The target is the cyclophilin-like domain-containing protein from Barnesiella viscericola.

Target sequence: MMKPLIATALAILFAMSSGWAFTACDRNDEPTSVSSNSGNTPDDNDNDNDNPKTPDAMTLNMTIGNSTFTITLADNTTAQAFADLLPLRLNMSELNGNEKYIYLAQSLPSQPTSPGTIQTGDLMLYGSTCIVLFYESFSTSYRYTRIGRVDNPAGLAAAVGSGSVTVSFER

Starting minibinder sequence: MEYEFLVILEDGTKADLTIYREEDDDGLPIYRVEIEVNGKHYPYLAKPKNQDASEEEIVEEIFKQFVKVIEQIVELQ

Computed backbone of the complex, before any changes:
Amino acid sequence: MMKPLIATALAILFAMSSGWAFTACDRNDEPTSVSSNSGNTPDDNDNDNDNPKTPDAMTLNMTIGNSTFTITLADNTTAQAFADLLPLRLNMSELNGNEKYIYLAQSLPSQPTSPGTIQTGDLMLYGSTCIVLFYESFSTSYRYTRIGRVDNPAGLAAAVGSGSVTVSFER
Amino acid sequence: MEYEFLVILEDGTKADLTIYREEDDDGLPIYRVEIEVNGKHYPYLAKPKNQDASEEEIVEEIFKQFVKVIEQIVELQ
């Protein structure tokens, strides 16, 4: 089914402390400091879950192109609420060369804490609506609510690439 | 500090998008985002794109992301 590209937004800036203005429509440009890629990897054969070691209810599958990853959910109400939304197919945006993110239209329960250090494969909620998949390790002072973690994140950075990427989550 | 936008989608729907620059309890920059569309109010919290980016660059990225959120809200209605 077609999804409309709603590219027209008119912004009329009424700043309480203005010192800048910009148009709502930057024509077809994207921030040059962020990536822009279309044509993510084509979908190949991605089904390989003959695991006799019984997956449990705390495990999700995450598929990116031809790569499938297993996520272990955190034991909290946020992770349960996220799992209750599945299946999800999310077109996630790039941030900072270390994370993919998307804002959901609806809120999830959140109880933010400081992780200190982000680990590759962390799946987090920022605020109450922003799903974040981290693909690098780094220190942070920001607070997140844990959703889960990719069990084996080898190859995750290559799978997500440098731009926007479609990420599927399934039980 | 406050940045107000009127967003008009291709189908003519109008939404108010307001971005407030604030600080969290630890003194870190955060942005509170408020959307009003079709008489309903949707609050969000966003963090800056890059600590080295100018405020204008950060607000522009938040704006672009939340136009997509407005589109999703309207599609669900």

Every structure and outcome here is a computed prediction, and none has been measured at the bench.

Our first variant makes four edits to the starting binder: L9R, P29E, F66L and E71D. Pro29, in strand 3, has a backbone hydrogen bond to target Tyr142, and Phe66, in the helix, rests against target Tyr103. Leu9 and Glu71 have no consistent target partner. The thing to know about this set is that it greatly weakens the predicted interaction. No reliable bound structure emerges. Disturbing the two tyrosine contacts may be responsible, but we can't single out an edit. The starting design remains the parent sequence, our best so far and the one we build on.

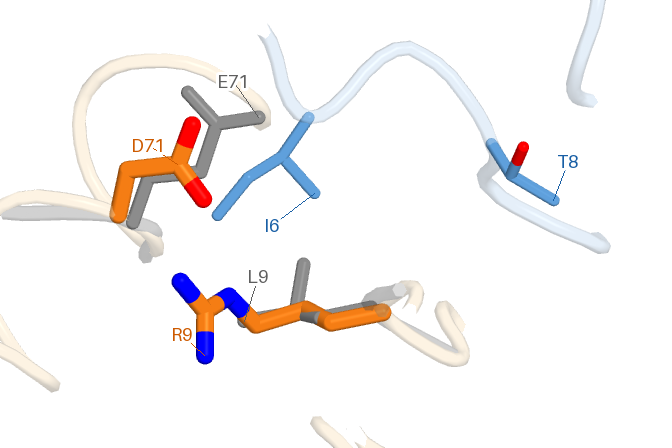
E71D and L9R are overlaid on the earlier pose near target Ile6 and Thr8, with old side chains gray, new ones orange and target residues blue. Here and below, any dashes link polar atoms that lie close in one sampled model; a bond that most other predictions lack is treated as absent in the text.

Now take A46S. The binder's Ala46 sits in a loop, just grazing target Tyr103 and Tyr126. Compared with the parent sequence, this edit produces looser predicted binding. The binder can't be placed with confidence, so we can only guess that a hydroxyl is costly to strip of water beside those rings.

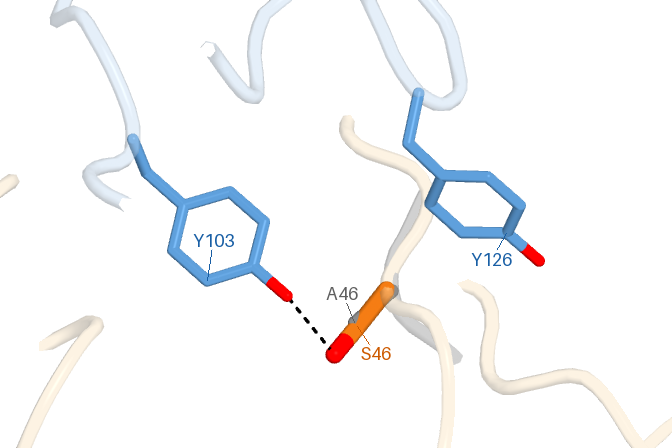
A46S is shown with target Tyr103 and Tyr126.

Next door is K47Q. The binder's Lys47 lies against target Leu95, Tyr126 and Tyr144 and forms a salt bridge with Glu99. It would seem that K47Q leaves predicted affinity higher, and this becomes the parent sequence. Glutamine keeps that packing, adds target Val132, hydrogen-bonds to Glu99 and Tyr144, and makes a backbone hydrogen bond to Tyr103. As the binder shifts, its Pro48 gains target Asn96 and Tyr126, while its Gln65 loses a hydrogen bond to target Tyr101. A slender side chain with a polar tip probably suits this partly aromatic, partly polar pocket.

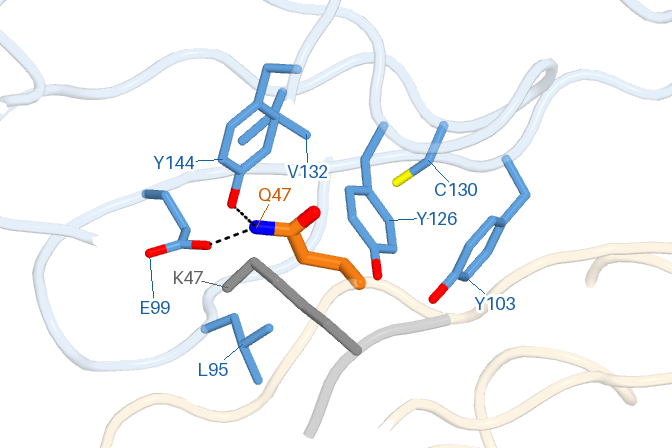
K47Q appears among target Leu95, Glu99, Tyr103, Tyr126, Val132 and Tyr144.

In the same loop, K49Y replaces a lysine that leans on target Leu95. The affinity prediction comes back down. The tyrosine reaches target Leu95, Tyr101 and Cys130, but the binder moves: its Gln47 loses target Leu95 and the hydrogen bond to Glu99, and its Leu45 comes off target Tyr126. With these neighbors, accommodating the ring may cost more than it returns.

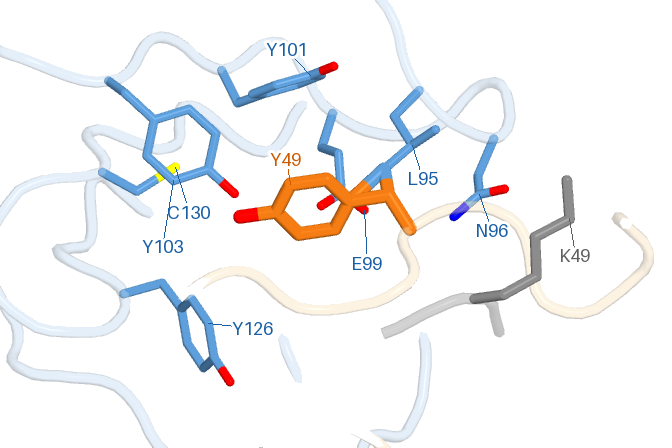
K49Y is drawn with target Leu95, Glu99, Tyr101 and Cys130.

Consider P48W. This loop proline nestles against target Tyr126 and Tyr142 and has a backbone hydrogen bond to Asn96. What matters about P48W is that it sharply weakens the modelled interaction. We get no trustworthy placement for the variant. Proline plausibly holds the loop in shape, and tryptophan would remove that restraint while demanding much more room.

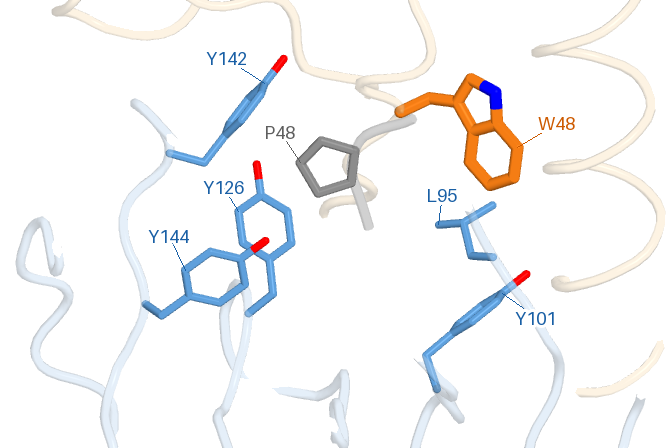
P48W is overlaid on the earlier pose beside target Tyr126, Tyr142 and Tyr144.

Over in the helix, I73L changes an isoleucine that only brushes target Ala105. Set against the parent sequence, it produces tighter predicted binding, and we carry it forward alongside K47Q. Leucine settles onto Ala105, perhaps because branching farther from the backbone improves the fit. The binder also shifts: its Glu61 trades a hydrogen bond with target Tyr101 for contact with Leu95, and its Gln65 switches its hydrogen bond from target Ser93 to Tyr103. So the benefit needn't all be local.

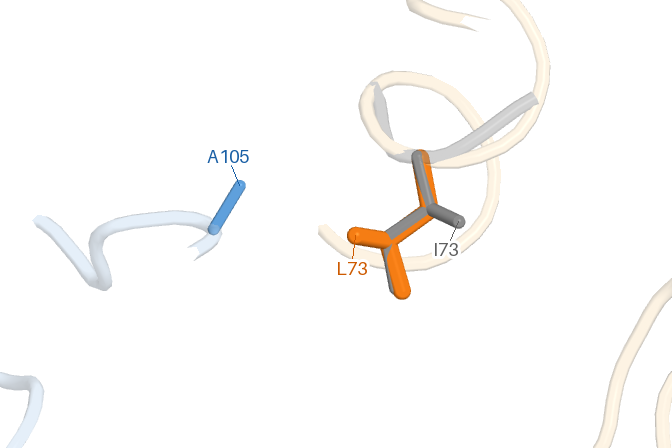
I73L is shown next to target Ala105.

L45V shortens a leucine in strand 4 that touches target Tyr126 and Gly127. It would seem to leave computed affinity far lower. Valine keeps Tyr126 but gives up Gly127. The binder's Glu61 also leaves target Leu95, although its Ile8 gains a backbone pairing with target Leu10. The shorter reach may seat the adjoining loop poorly, at least as that loop is built in this parent sequence.

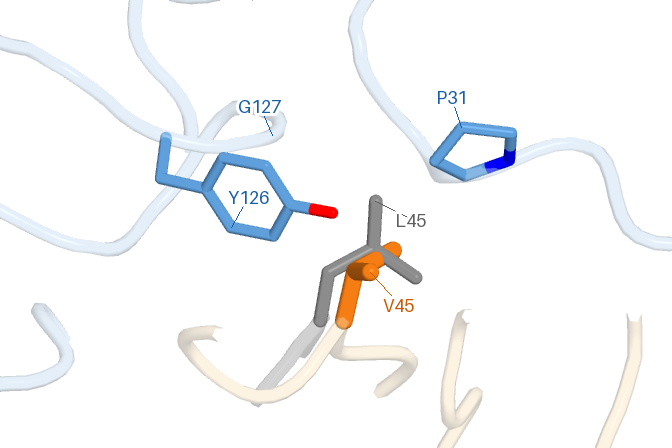
L45V appears with target Tyr126 and Gly127.

Now Q47R. Recall that the binder's Gln47 sits among target Leu95, Tyr126, Val132 and Tyr144, with hydrogen bonds to Glu99, Tyr144 and Tyr103. The verdict on predicted affinity is down, by a wide margin. Arginine could in principle pair with Glu99, but there is no dependable structure to inspect. Its broad, flat tip may be too large for the pocket.

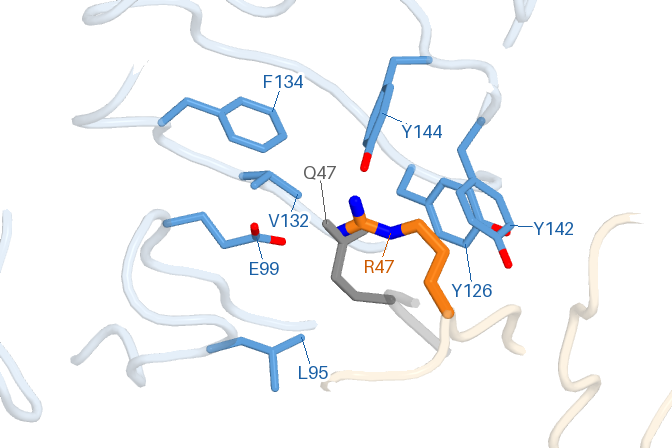
Q47R is overlaid on the earlier pose among target Glu99, Tyr126, Val132 and Tyr144.

The next variant combines L28E, F66Y, E71Q and L73R. Leu28, in strand 3, lies on target Ser141 and Tyr142. In the helix, Phe66 meets target Tyr103, Leu73 meets target Ala105, and Glu71 has no regular partner. The point about this combination is that it severely weakens the predicted interaction. Where the binder sits becomes uncertain. Putting charges in place of two contacting leucines is a reasonable suspect, though the edits aren't separated.

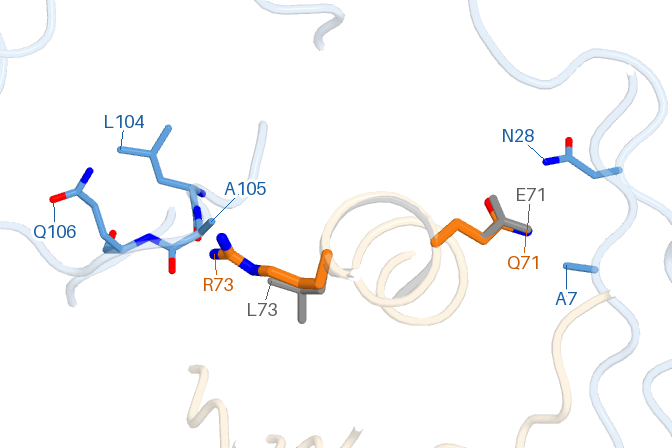
E71Q and L73R are overlaid on the earlier pose near target Ala7, Leu104 and Ala105.

E61K reverses the charge of a helix residue that rests on target Leu95. Relative to the parent sequence, it produces much looser modelled binding. The lysine hardly reaches Leu95. Some contacts form elsewhere as the binder moves, but its Gln47 loses target Leu95 and the hydrogen bond to Glu99. The damage may therefore spread from the helix into the loop.

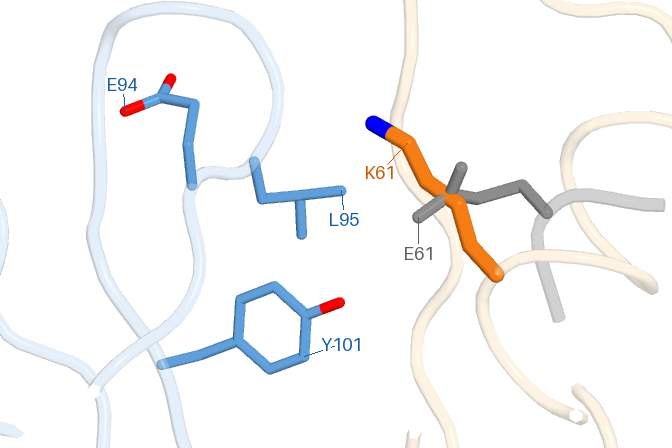
E61K is drawn beside target Glu94, Leu95 and Tyr101.

Then come V7G, L28W, E60I and E75W together. Of the original residues, only Leu28 has steady partners, target Ser141 and Tyr142. It appears that these edits leave expected affinity far lower. No convincing complex results. Tryptophan might crowd position 28, or glycine might loosen the binder's first strand, and we can't tell which, if either, matters.

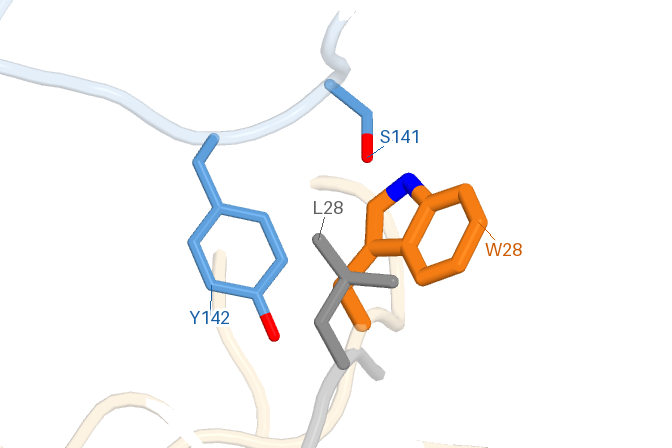
L28W is shown with target Ser141 and Tyr142.

Q47F puts an aromatic ring where the binder's glutamine hydrogen-bonds to target Glu99 and Tyr144. The affinity prediction points steeply down. Phenylalanine retains the backbone bond to target Tyr103 and touches Tyr126 and Tyr144, but loses both side-chain hydrogen bonds along with Leu95 and Val132. The binder's Pro48 also loses its bond to target Asn96. For all its tyrosines, this pocket seems to need a polar partner.

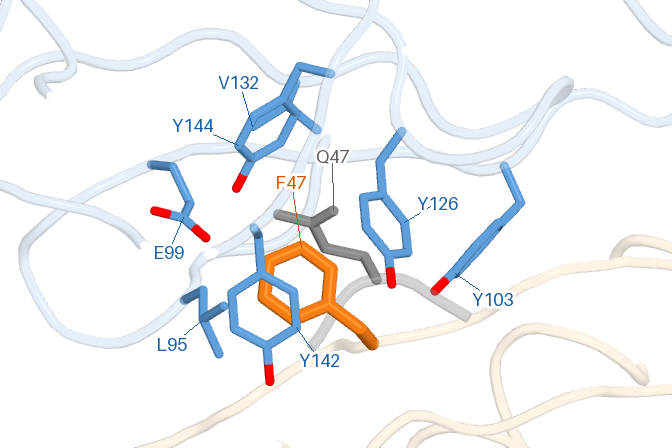
Q47F appears among target Leu95, Glu99, Tyr103, Tyr126 and Tyr144.

With L28T, we change only the leucine that covers target Ser141 and Tyr142. The thing to know is that it weakens the computed interaction. Threonine holds on to Tyr142 alone. Nearby, the binder's Asp26 loses its salt bridge to target Arg143, and its Pro29 loses the backbone bond to target Tyr142. Leucine's longer nonpolar side chain probably helps hold this whole stretch in place.

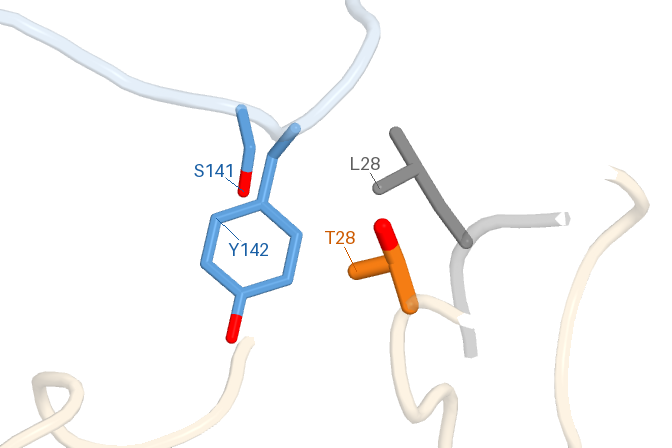
L28T is drawn against target Ser141 and Tyr142.

Another variant makes Y3F, F5M and I8G in strand 1, plus A46R in the loop. Tyr3 and Ile8 have no lasting target contact, Phe5 skims target Ala11, and Ala46 skims target Tyr103 and Tyr126. Compared with the parent sequence, the set produces far looser predicted binding. With no credible pose, contacts can't explain this. A destabilized strand and a crowded loop are both possible.

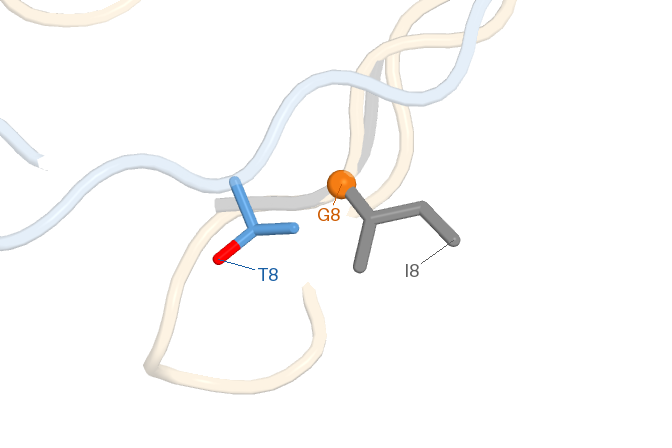
I8G is overlaid on the earlier pose near target Thr8.

Now put D25E, L45V, Q47K and K49Y together. Asp25, in a loop, has no stable target partner, and Leu45 touches target Tyr126 and Gly127. Gln47 fills the pocket by target Glu99, and Lys49 now just grazes target Asn96. It would seem that this combination leaves predicted affinity far higher, so it becomes the parent sequence. Glu25 still has no partner, Val45 keeps target Tyr126, and Tyr49 lies on target Leu95. Lys47 keeps glutamine's packing and its bonds to target Tyr103 and Tyr144, adds Tyr101 and Cys130, and restores the salt bridge to Glu99. In the shifted pose, the binder's Tyr44 and Glu61 hydrogen-bond to target Ala105 and Tyr101 respectively, and its Phe63 meets target Ala11.

Notice that L45V and K49Y each lose when made singly beside Gln47, and Q47K undoes an earlier gain. These neighbors may fit only as a group, but no one edit can take the credit.

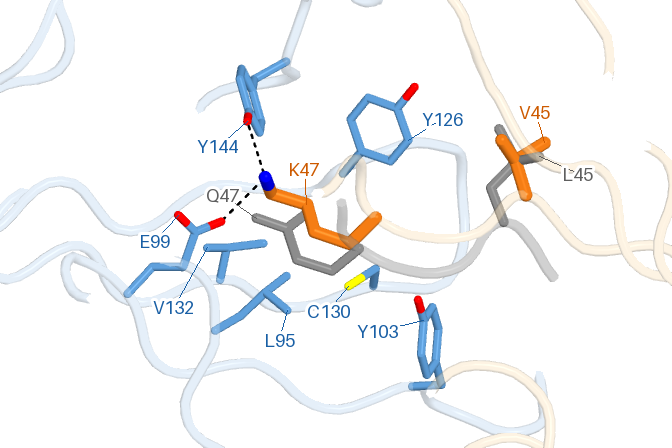
Q47K and L45V are shown with target Leu95, Glu99, Tyr126, Cys130, Val132 and Tyr144.

L9G removes a side chain in strand 1 that lightly touches target Thr8 and Ala9. The affinity prediction is about flat, and we keep the parent sequence. Glycine makes no persistent contact, and the binder's Phe63 slips off target Ala11, which suggests that these particular contacts contribute little.

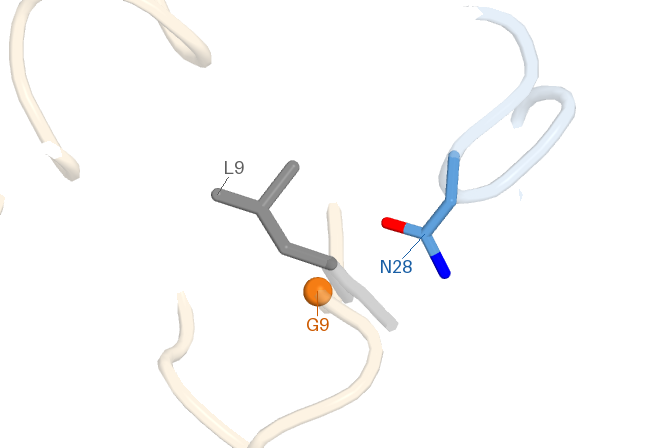
L9G appears with target Asn28.

The best design overall thus carries D25E, L45V, K49Y and I73L, with position 47 back to lysine, and is predicted to bind far better than the start.

Its sequence is: MEYEFLVILEDGTKADLTIYREEDEDGLPIYRVEIEVNGKHYPYVAKPYNQDASEEEIVEEIFKQFVKVIEQLVELQ

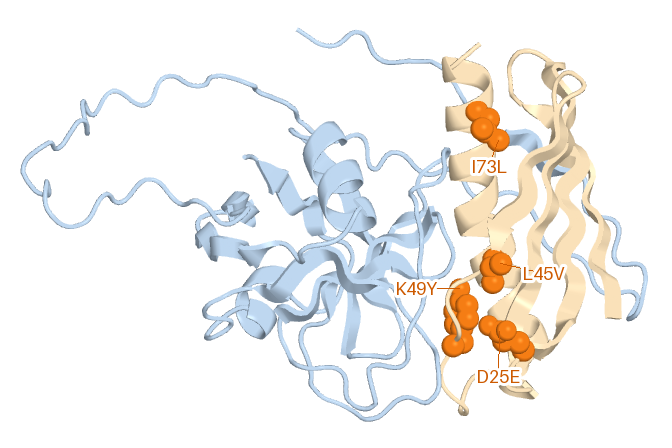
The whole final complex has the target in pale blue and the binder in pale orange, with side chains that differ from the start as orange spheres.

So what does this target want? The predictions favor a slender, polar-tipped side chain at binder position 47, reaching past target Tyr126 and Tyr144 to Glu99. Glutamine does better in the starting context and lysine serves in the best design, while arginine and phenylalanine fare very poorly. Around it, they favor a small Ala46 and a rigid Pro48, with Val45 and Tyr49 supported only in combination with Lys47 and Glu25.

On the flanks, they favor leucine at 28 against target Ser141 and Tyr142, leucine at 73 against target Ala105, and glutamate over lysine at 61. The binder's Asp26, Pro29, Tyr44, Gln65 and Phe66 supply further polar and aromatic contacts. In the final model, its Leu6 and Ile8 also pair backbones with target Ile12 and Leu10, while its Phe5, Phe63 and Val67 meet that same hydrophobic N-terminal segment, though no variant isolates their worth. Above all, the predictions advise against adding bulk at 47 or 48, putting a small polar residue at 28 or 46, and assuming that an edit behaves the same way once its neighbors change.